# Designing a minibinder against FliW

A phenylalanine on one strand of the target offers its aromatic ring as a resting place for the first helix of an 81-residue minibinder. The target is the flagellar assembly factor FliW from Campylobacter fetus subsp. fetus.

Target sequence: MTFSVKSPILGFEGIKNVEITKIDDFFVKMQDKDGDTSFTMINPYSLRNYEFDIPTYYQDLMQISDKSELQVYNMLVISSPIEESSVNFMAPIVCNTTNMTLSQVILDPVNYPQYSQAEKISTLLKKK

Starting binder: GEMTELERVANSLRDIIRADLQLIIENPDYKLIAFMEDGSKKELVPDDDDSFSIDGVPVFSKENVDNLPEDLGLLAVVYDR

Computed backbone of the complex, before any changes:
Amino acid sequence: MTFSVKSPILGFEGIKNVEITKIDDFFVKMQDKDGDTSFTMINPYSLRNYEFDIPTYYQDLMQISDKSELQVYNMLVISSPIEESSVNFMAPIVCNTTNMTLSQVILDPVNYPQYSQAEKISTLLKKK
Amino acid sequence: GEMTELERVANSLRDIIRADLQLIIENPDYKLIAFMEDGSKKELVPDDDDSFSIDGVPVFSKENVDNLPEDLGLLAVVYDR
């Protein structure tokens, strides 16, 4: 699926159009359509209960309504061992699949003290 | 025994990294770019078929992706031409 970026992805502000391809239940690949850059994002719902309100600023940019179908992915920092890689839950990538728009949504830490910019996968997926 | 969900997720990520490393081996015009937490970009440079380095320090091999230095601060690995 191809998306138009409406609010920039931090560190990748030049990326304006992306393709998202599912790898498996945990990971997707995001490819810059206008360049050669791609990277891997993680499905947060495979890791934890994850809820947030999308601020009005982003809802206006992506024309989000009650009828919109949304997908959410998160950036990660790779560590050694891989189980200690961390996920940024304070800056989700929100995709509106109804109109193919995308934004990185920056959450206010005052409103979300339960989320972290760097939460280890090992901590989230303790032996279940 | 049975694989845990953590093991499945970690092994999936290892396989993704290995595939990216193999892409560079097969396509020498491509390069892997490590995006660092401090905002800098570093190239993963192949040392031989099994090893890749950032600034001369080995960080991955195709066989062992769990060799990152403690203070590396690796945000993402992407490929670029």

That residue, FliW's Phe27, lies under binder Val9, Ser12, Leu13 and Ile16. Elsewhere, a binder loop meets target Ser80 to Ile82, and the binder's last strand runs along the target. Each design mutates the incumbent, the best binder so far. All structures are models, and the effects on binding are estimated from them without experimental testing.

1. How does mutating aspartate 20 to glutamine, glutamate 37 to lysine and phenylalanine 60 to methionine fare against the starting binder? It is predicted to fare better, and all three mutations are kept. Helix position 20 gives up its charge and its salt bridge to target Lys29, and now just grazes target Thr40. Loop residue 37 eases off target Val77, while strand residue 60 has no lasting contact either way. Binder Leu72 and Gly73 gain backbone hydrogen bonds with target Ile78, which may outweigh the losses, though no single mutation can be credited.

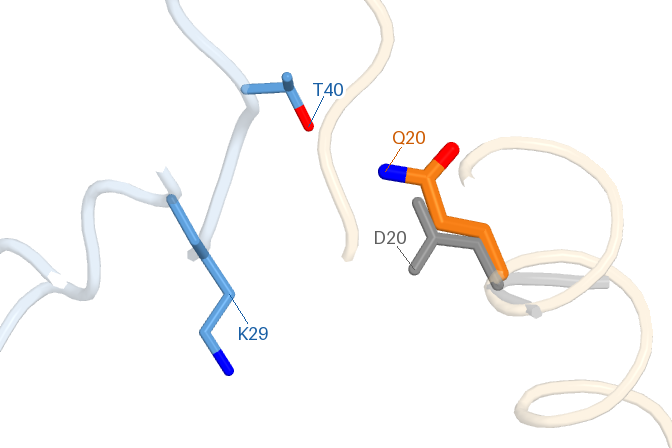
Aspartate 20 to glutamine near target Lys29 and Thr40, with the old side chain gray, the new one orange and target residues blue. In every panel, a dashed line is a polar contact in that particular model; only those that persist from model to model count as bonds in the text.

2. Is predicted binding increased, decreased or unchanged by alanine 19 to glutamate, phenylalanine 35 to isoleucine and leucine 74 to methionine? It is about unchanged, so the incumbent stays. Helix position 19 remains out of the interface. On the binder's strands, Ile35 still rests on target Phe12, and Met74 takes over leucine's contacts with target Phe12, Phe39 and Met75. This greasy patch seems to accept more than one hydrophobic shape.

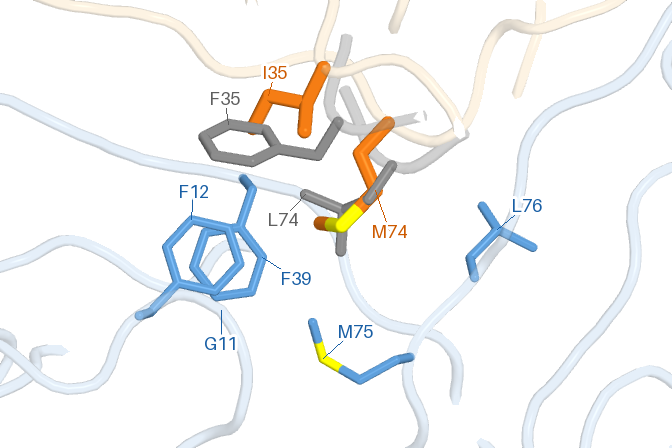
Leucine 74 to methionine and phenylalanine 35 to isoleucine, with target Phe12, Phe39 and Met75.

3. Do alanine 19 to glutamate, lysine 62 to leucine and leucine 74 to methionine give tighter binding than the incumbent? No, modeled binding is essentially unchanged, and the design is set aside. Neither helix residue 19 nor loop residue 62 engages FliW, and Met74 again occupies leucine's patch. Binder Asp66 loses its contacts with target Pro81 and Ile82 at no evident net cost.

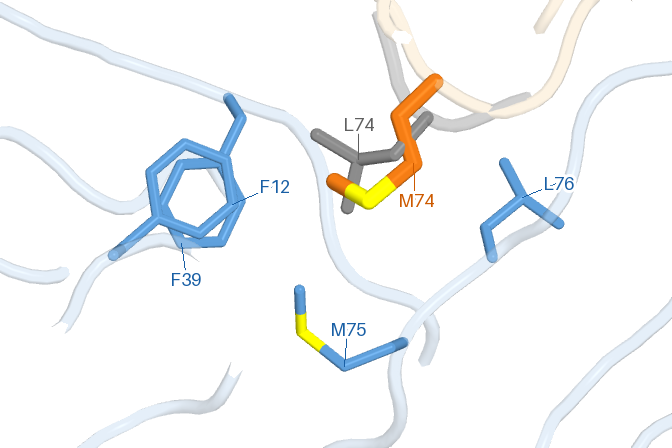
Leucine 74 to methionine among target Phe12, Phe39, Met75 and Leu76.

4. How does a design with phenylalanine 35 to isoleucine, proline 58 to valine and leucine 74 to methionine compare? It fares slightly better in the prediction and becomes the incumbent. Ile35 and Met74 keep their predecessors' hydrophobic partners, and position 58 stays off the target. Valine generally suits a strand better than proline, which might help at 58, but the contacts do not explain the gain.

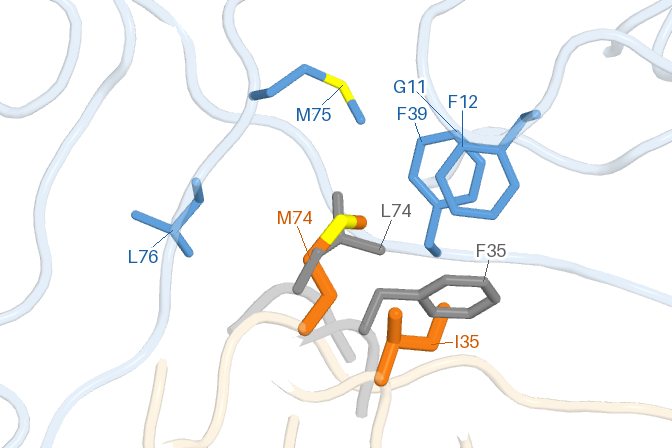
Phenylalanine 35 to isoleucine and leucine 74 to methionine beside target Phe12, Phe39 and Met75.

5. Which way does binding move with alanine 10 to histidine, isoleucine 16 to methionine and alanine 76 to glutamine? Predicted binding decreases sharply, and the incumbent stands. In the incumbent's helix, Ala10 sits against target Glu83 and Ile16 against target Ile23 and Phe27, while strand residue Ala76 skims target Thr37 and Ser38. The new design cannot be placed reliably, so its contacts are unknown. Crowding where the small alanines sit is one possible cause.

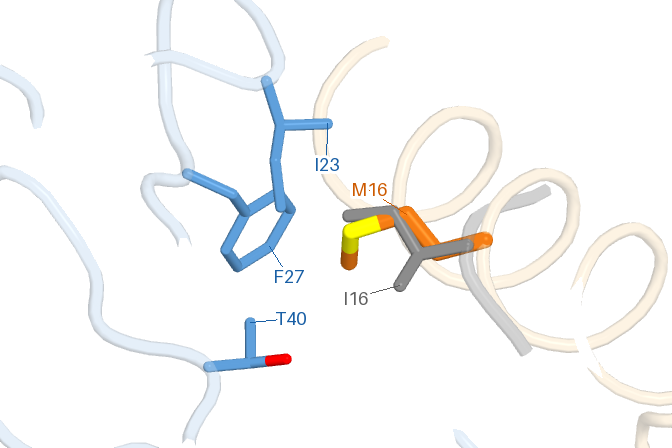
Isoleucine 16 to methionine, with target Ile23, Phe27 and Thr40.

6. Does the binder hold more tightly with alanine 19 to glutamate and isoleucine 24 to valine? No, computed binding is much the same, and neither is kept. Both helix positions lack a stable target contact before and after. Binder Arg81 gains a salt bridge to target Asp36 while binder Val9 leaves target Leu125, with no apparent net benefit.

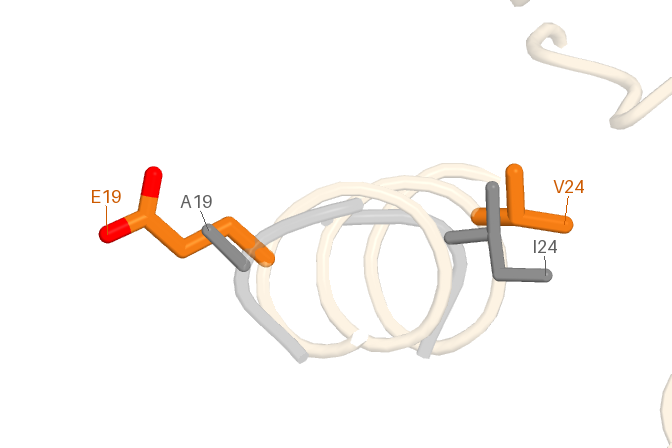
Alanine 19 to glutamate and isoleucine 24 to valine, with no target residue near enough to draw.

7. How do aspartate 15 to serine and aspartate 29 to lysine fare against the incumbent? They are predicted to fare about equally and are not carried forward. These helix and loop mutations make the binder less negative, but neither position has a steady partner on FliW, which probably explains the indifference.

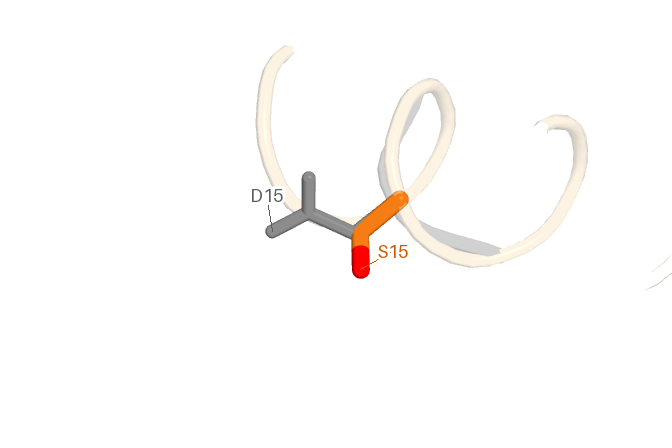
Aspartate 15 to serine, with no target residue within drawing range.

8. Does binding rise, fall or hold with glycine 73 to valine and methionine 74 to phenylalanine? It is predicted to fall steeply, so both are dropped. In the last strand, Gly73 pairs its backbone with target Ile78, whereas Val73 loses that bond and leans on target Val77. Phe74 leaves the target's Phe12, Phe39 and Met75 patch for its Ile78. A branched residue beside a rigid ring may push the strand out of place, though either mutation could be responsible.

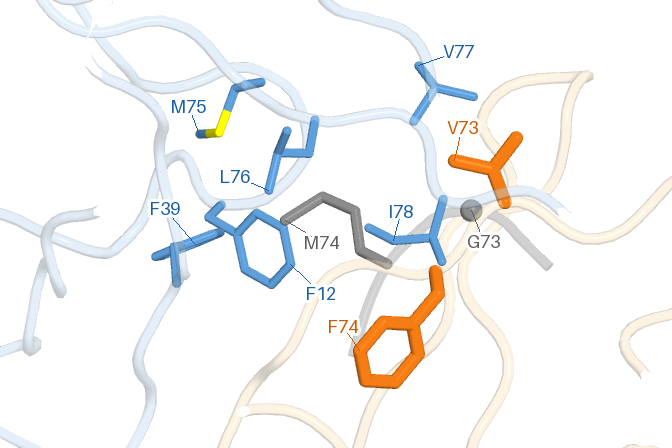
Glycine 73 to valine and methionine 74 to phenylalanine, with target Phe12, Phe39, Met75, Val77 and Ile78.

9. Is binding tighter with glutamate 5 to leucine, isoleucine 17 to leucine and valine 59 to serine? No, it is expected to be weaker, and the incumbent remains. On the helix, Leu5 meets target Phe26 and Leu125 as glutamate does, and residue 17 still brushes target Ile82 but no longer Ile78. Strand residue 59 stays outside the interface, although a polar serine could unsettle the binder's fold. Binder Met74 also loses target Phe39, but the cause of the decline is uncertain.

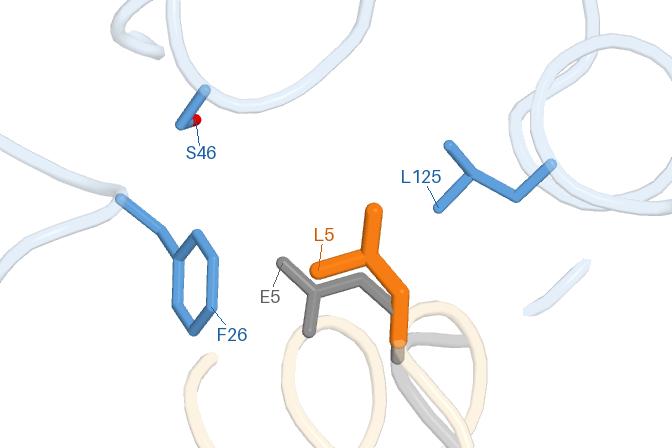
Glutamate 5 to leucine near target Phe26, Ser46 and Leu125.

10. How does the binder fare with leucine 13 to tryptophan, arginine 14 to leucine and tyrosine 79 to arginine? It fares worse in the model, and none is kept. In the helix, Trp13 retains target Phe27, Leu76 and Ile82 and adds the target's Thr40, Ile78 and a hydrogen bond to Ser85. Uncharged Leu14, however, forfeits the salt bridge to target Glu83, and binder Asp66 loses its hydrogen bonds to target Ser80 and Ile82. Strand residue 79 keeps its backbone pairing with target Asp36. The polar losses plausibly outweigh the added packing.

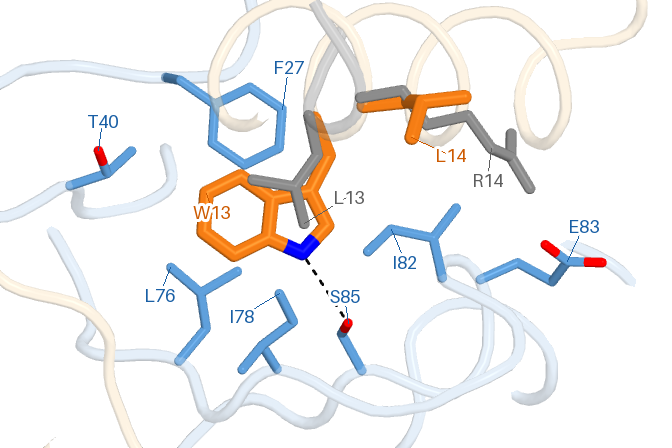
Leucine 13 to tryptophan and arginine 14 to leucine, with target Phe27, Leu76, Ile82, Glu83 and Ser85.

11. What is the effect on binding of arginine 8 to tyrosine, valine 65 to tyrosine and leucine 72 to methionine? A large decrease is predicted, leaving the incumbent in place. Beforehand, helix residue Arg8 lies against target Phe26, while in the loops Val65 grazes target Ile82 and Leu72 rests on target Ile78. The mutant has no trustworthy binding arrangement, so contacts cannot show which change matters.

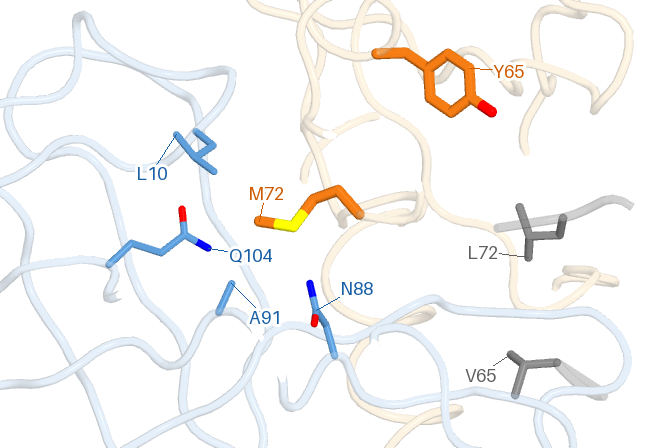
Leucine 72 to methionine and valine 65 to tyrosine, with the old binder overlaid on the new pose near target Leu10, Asn88, Ala91 and Gln104.

12. Does a design with alanine 34 to glycine and aspartate 47 to asparagine bind more tightly? Yes, it is predicted to, and it becomes the incumbent. Neither strand position contacts FliW steadily, before or after. Elsewhere, binder Asn67 gains a backbone hydrogen bond to target Ser80, and binder Leu68 settles against target Ile78. The benefit may therefore be indirect, through a better seated loop.

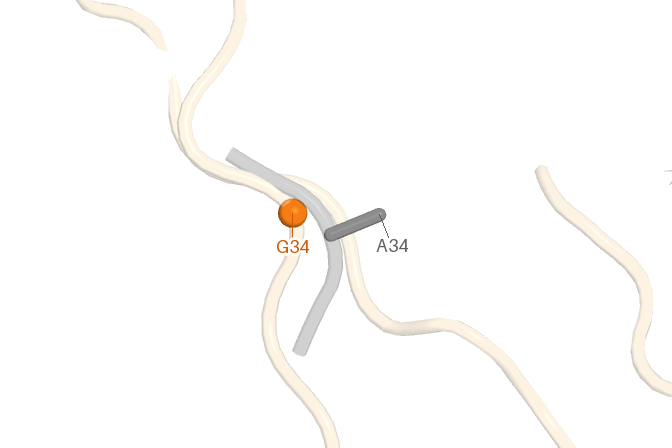
Alanine 34 to glycine, with no target residue close enough to show.

13. How do alanine 10 to isoleucine, serine 12 to methionine and aspartate 66 to leucine compare with the incumbent? They are predicted to fare far worse and are discarded. On the helix, Ile10 still meets target Glu83, but Met12 trades serine's hydrogen bond to target Asp24 for broader packing on the target's Asp24, Phe26 and Phe27. Loop residue Leu66 removes a like charge near target Glu83, yet loses the hydrogen bonds to target Ser80 and Ile82 and the contact with Pro81 between them. Hydrophobic bulk seems a poor substitute for these polar links.

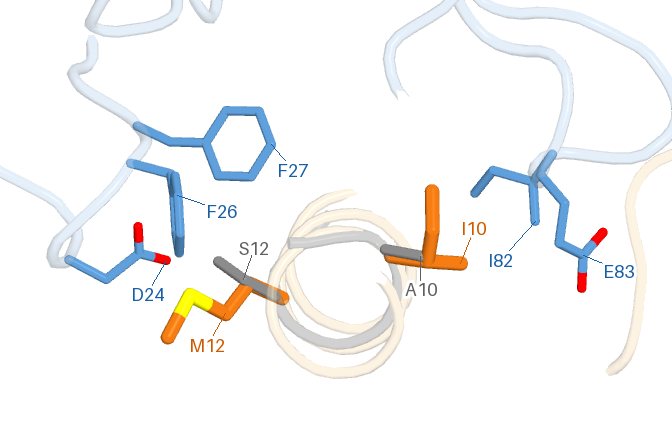
Serine 12 to methionine and alanine 10 to isoleucine, with target Asp24, Phe26, Phe27 and Glu83.

14. Is binding increased, decreased or unchanged by arginine 14 to phenylalanine, valine 65 to phenylalanine and valine 77 to tyrosine? Computed binding is greatly decreased, and the incumbent stays. Helix residue Phe14 loses arginine's packing on target Ile82 and salt bridge to target Glu83. In the loop, Phe65 gains a backbone hydrogen bond to target Ser80, while binder Asp66 lets go of target Ser80, Pro81 and Ile82. Strand residue 77 stays paired with target Ser38, so the damage probably lies where helix and loop meet FliW.

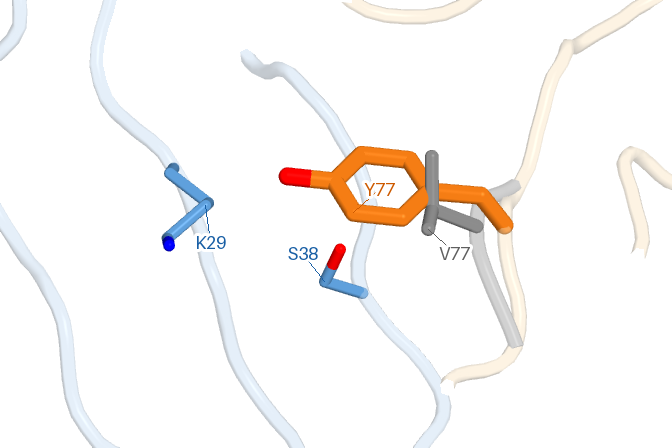
Valine 77 to tyrosine near target Lys29 and Ser38.

The best overall is design 12, which also carries the mutations of designs 1 and 4 and is predicted to bind far better than the start, with a confidently modeled interface.

Final binder: GEMTELERVANSLRDIIRAQLQLIIENPDYKLIGIMKDGSKKELVPNDDDSFSIDGVVVMSKENVDNLPEDLGMLAVVYDR

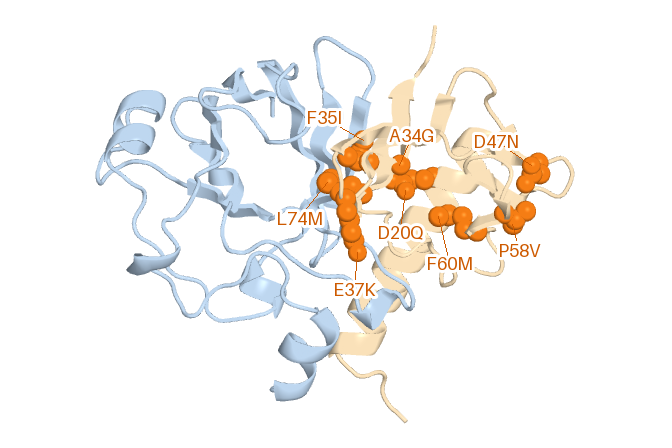
The final complex, with FliW pale blue, the binder pale orange and side chains that differ from the start as orange spheres.

What does FliW want from a binder? The predictions favor a helix with aliphatic Leu6, Val9, Leu13 and Ile16 over the target's hydrophobic surface around Phe27 and Ile121. Beside them, binder Ser12 supplies a hydrogen bond to target Asp24, and binder Arg14 a positive charge for target Glu83. They also favor keeping binder Asp66, whose loop hydrogen bonds to target Ser80, and a strand whose Gly73, Val77 and Tyr79 pair with the backbone of target Ile78, Ser38 and Asp36. Leucine or methionine at binder position 74 suits the patch around target Phe39.

The predictions disfavor combinations that enlarge binder Ala10 or Gly73, put aromatic rings at 65 or 74, or make Ser12, Arg14 or Asp66 hydrophobic, although none of these changes is tested alone. Each predicted gain includes a mutation outside the interface, so those positions deserve attention too.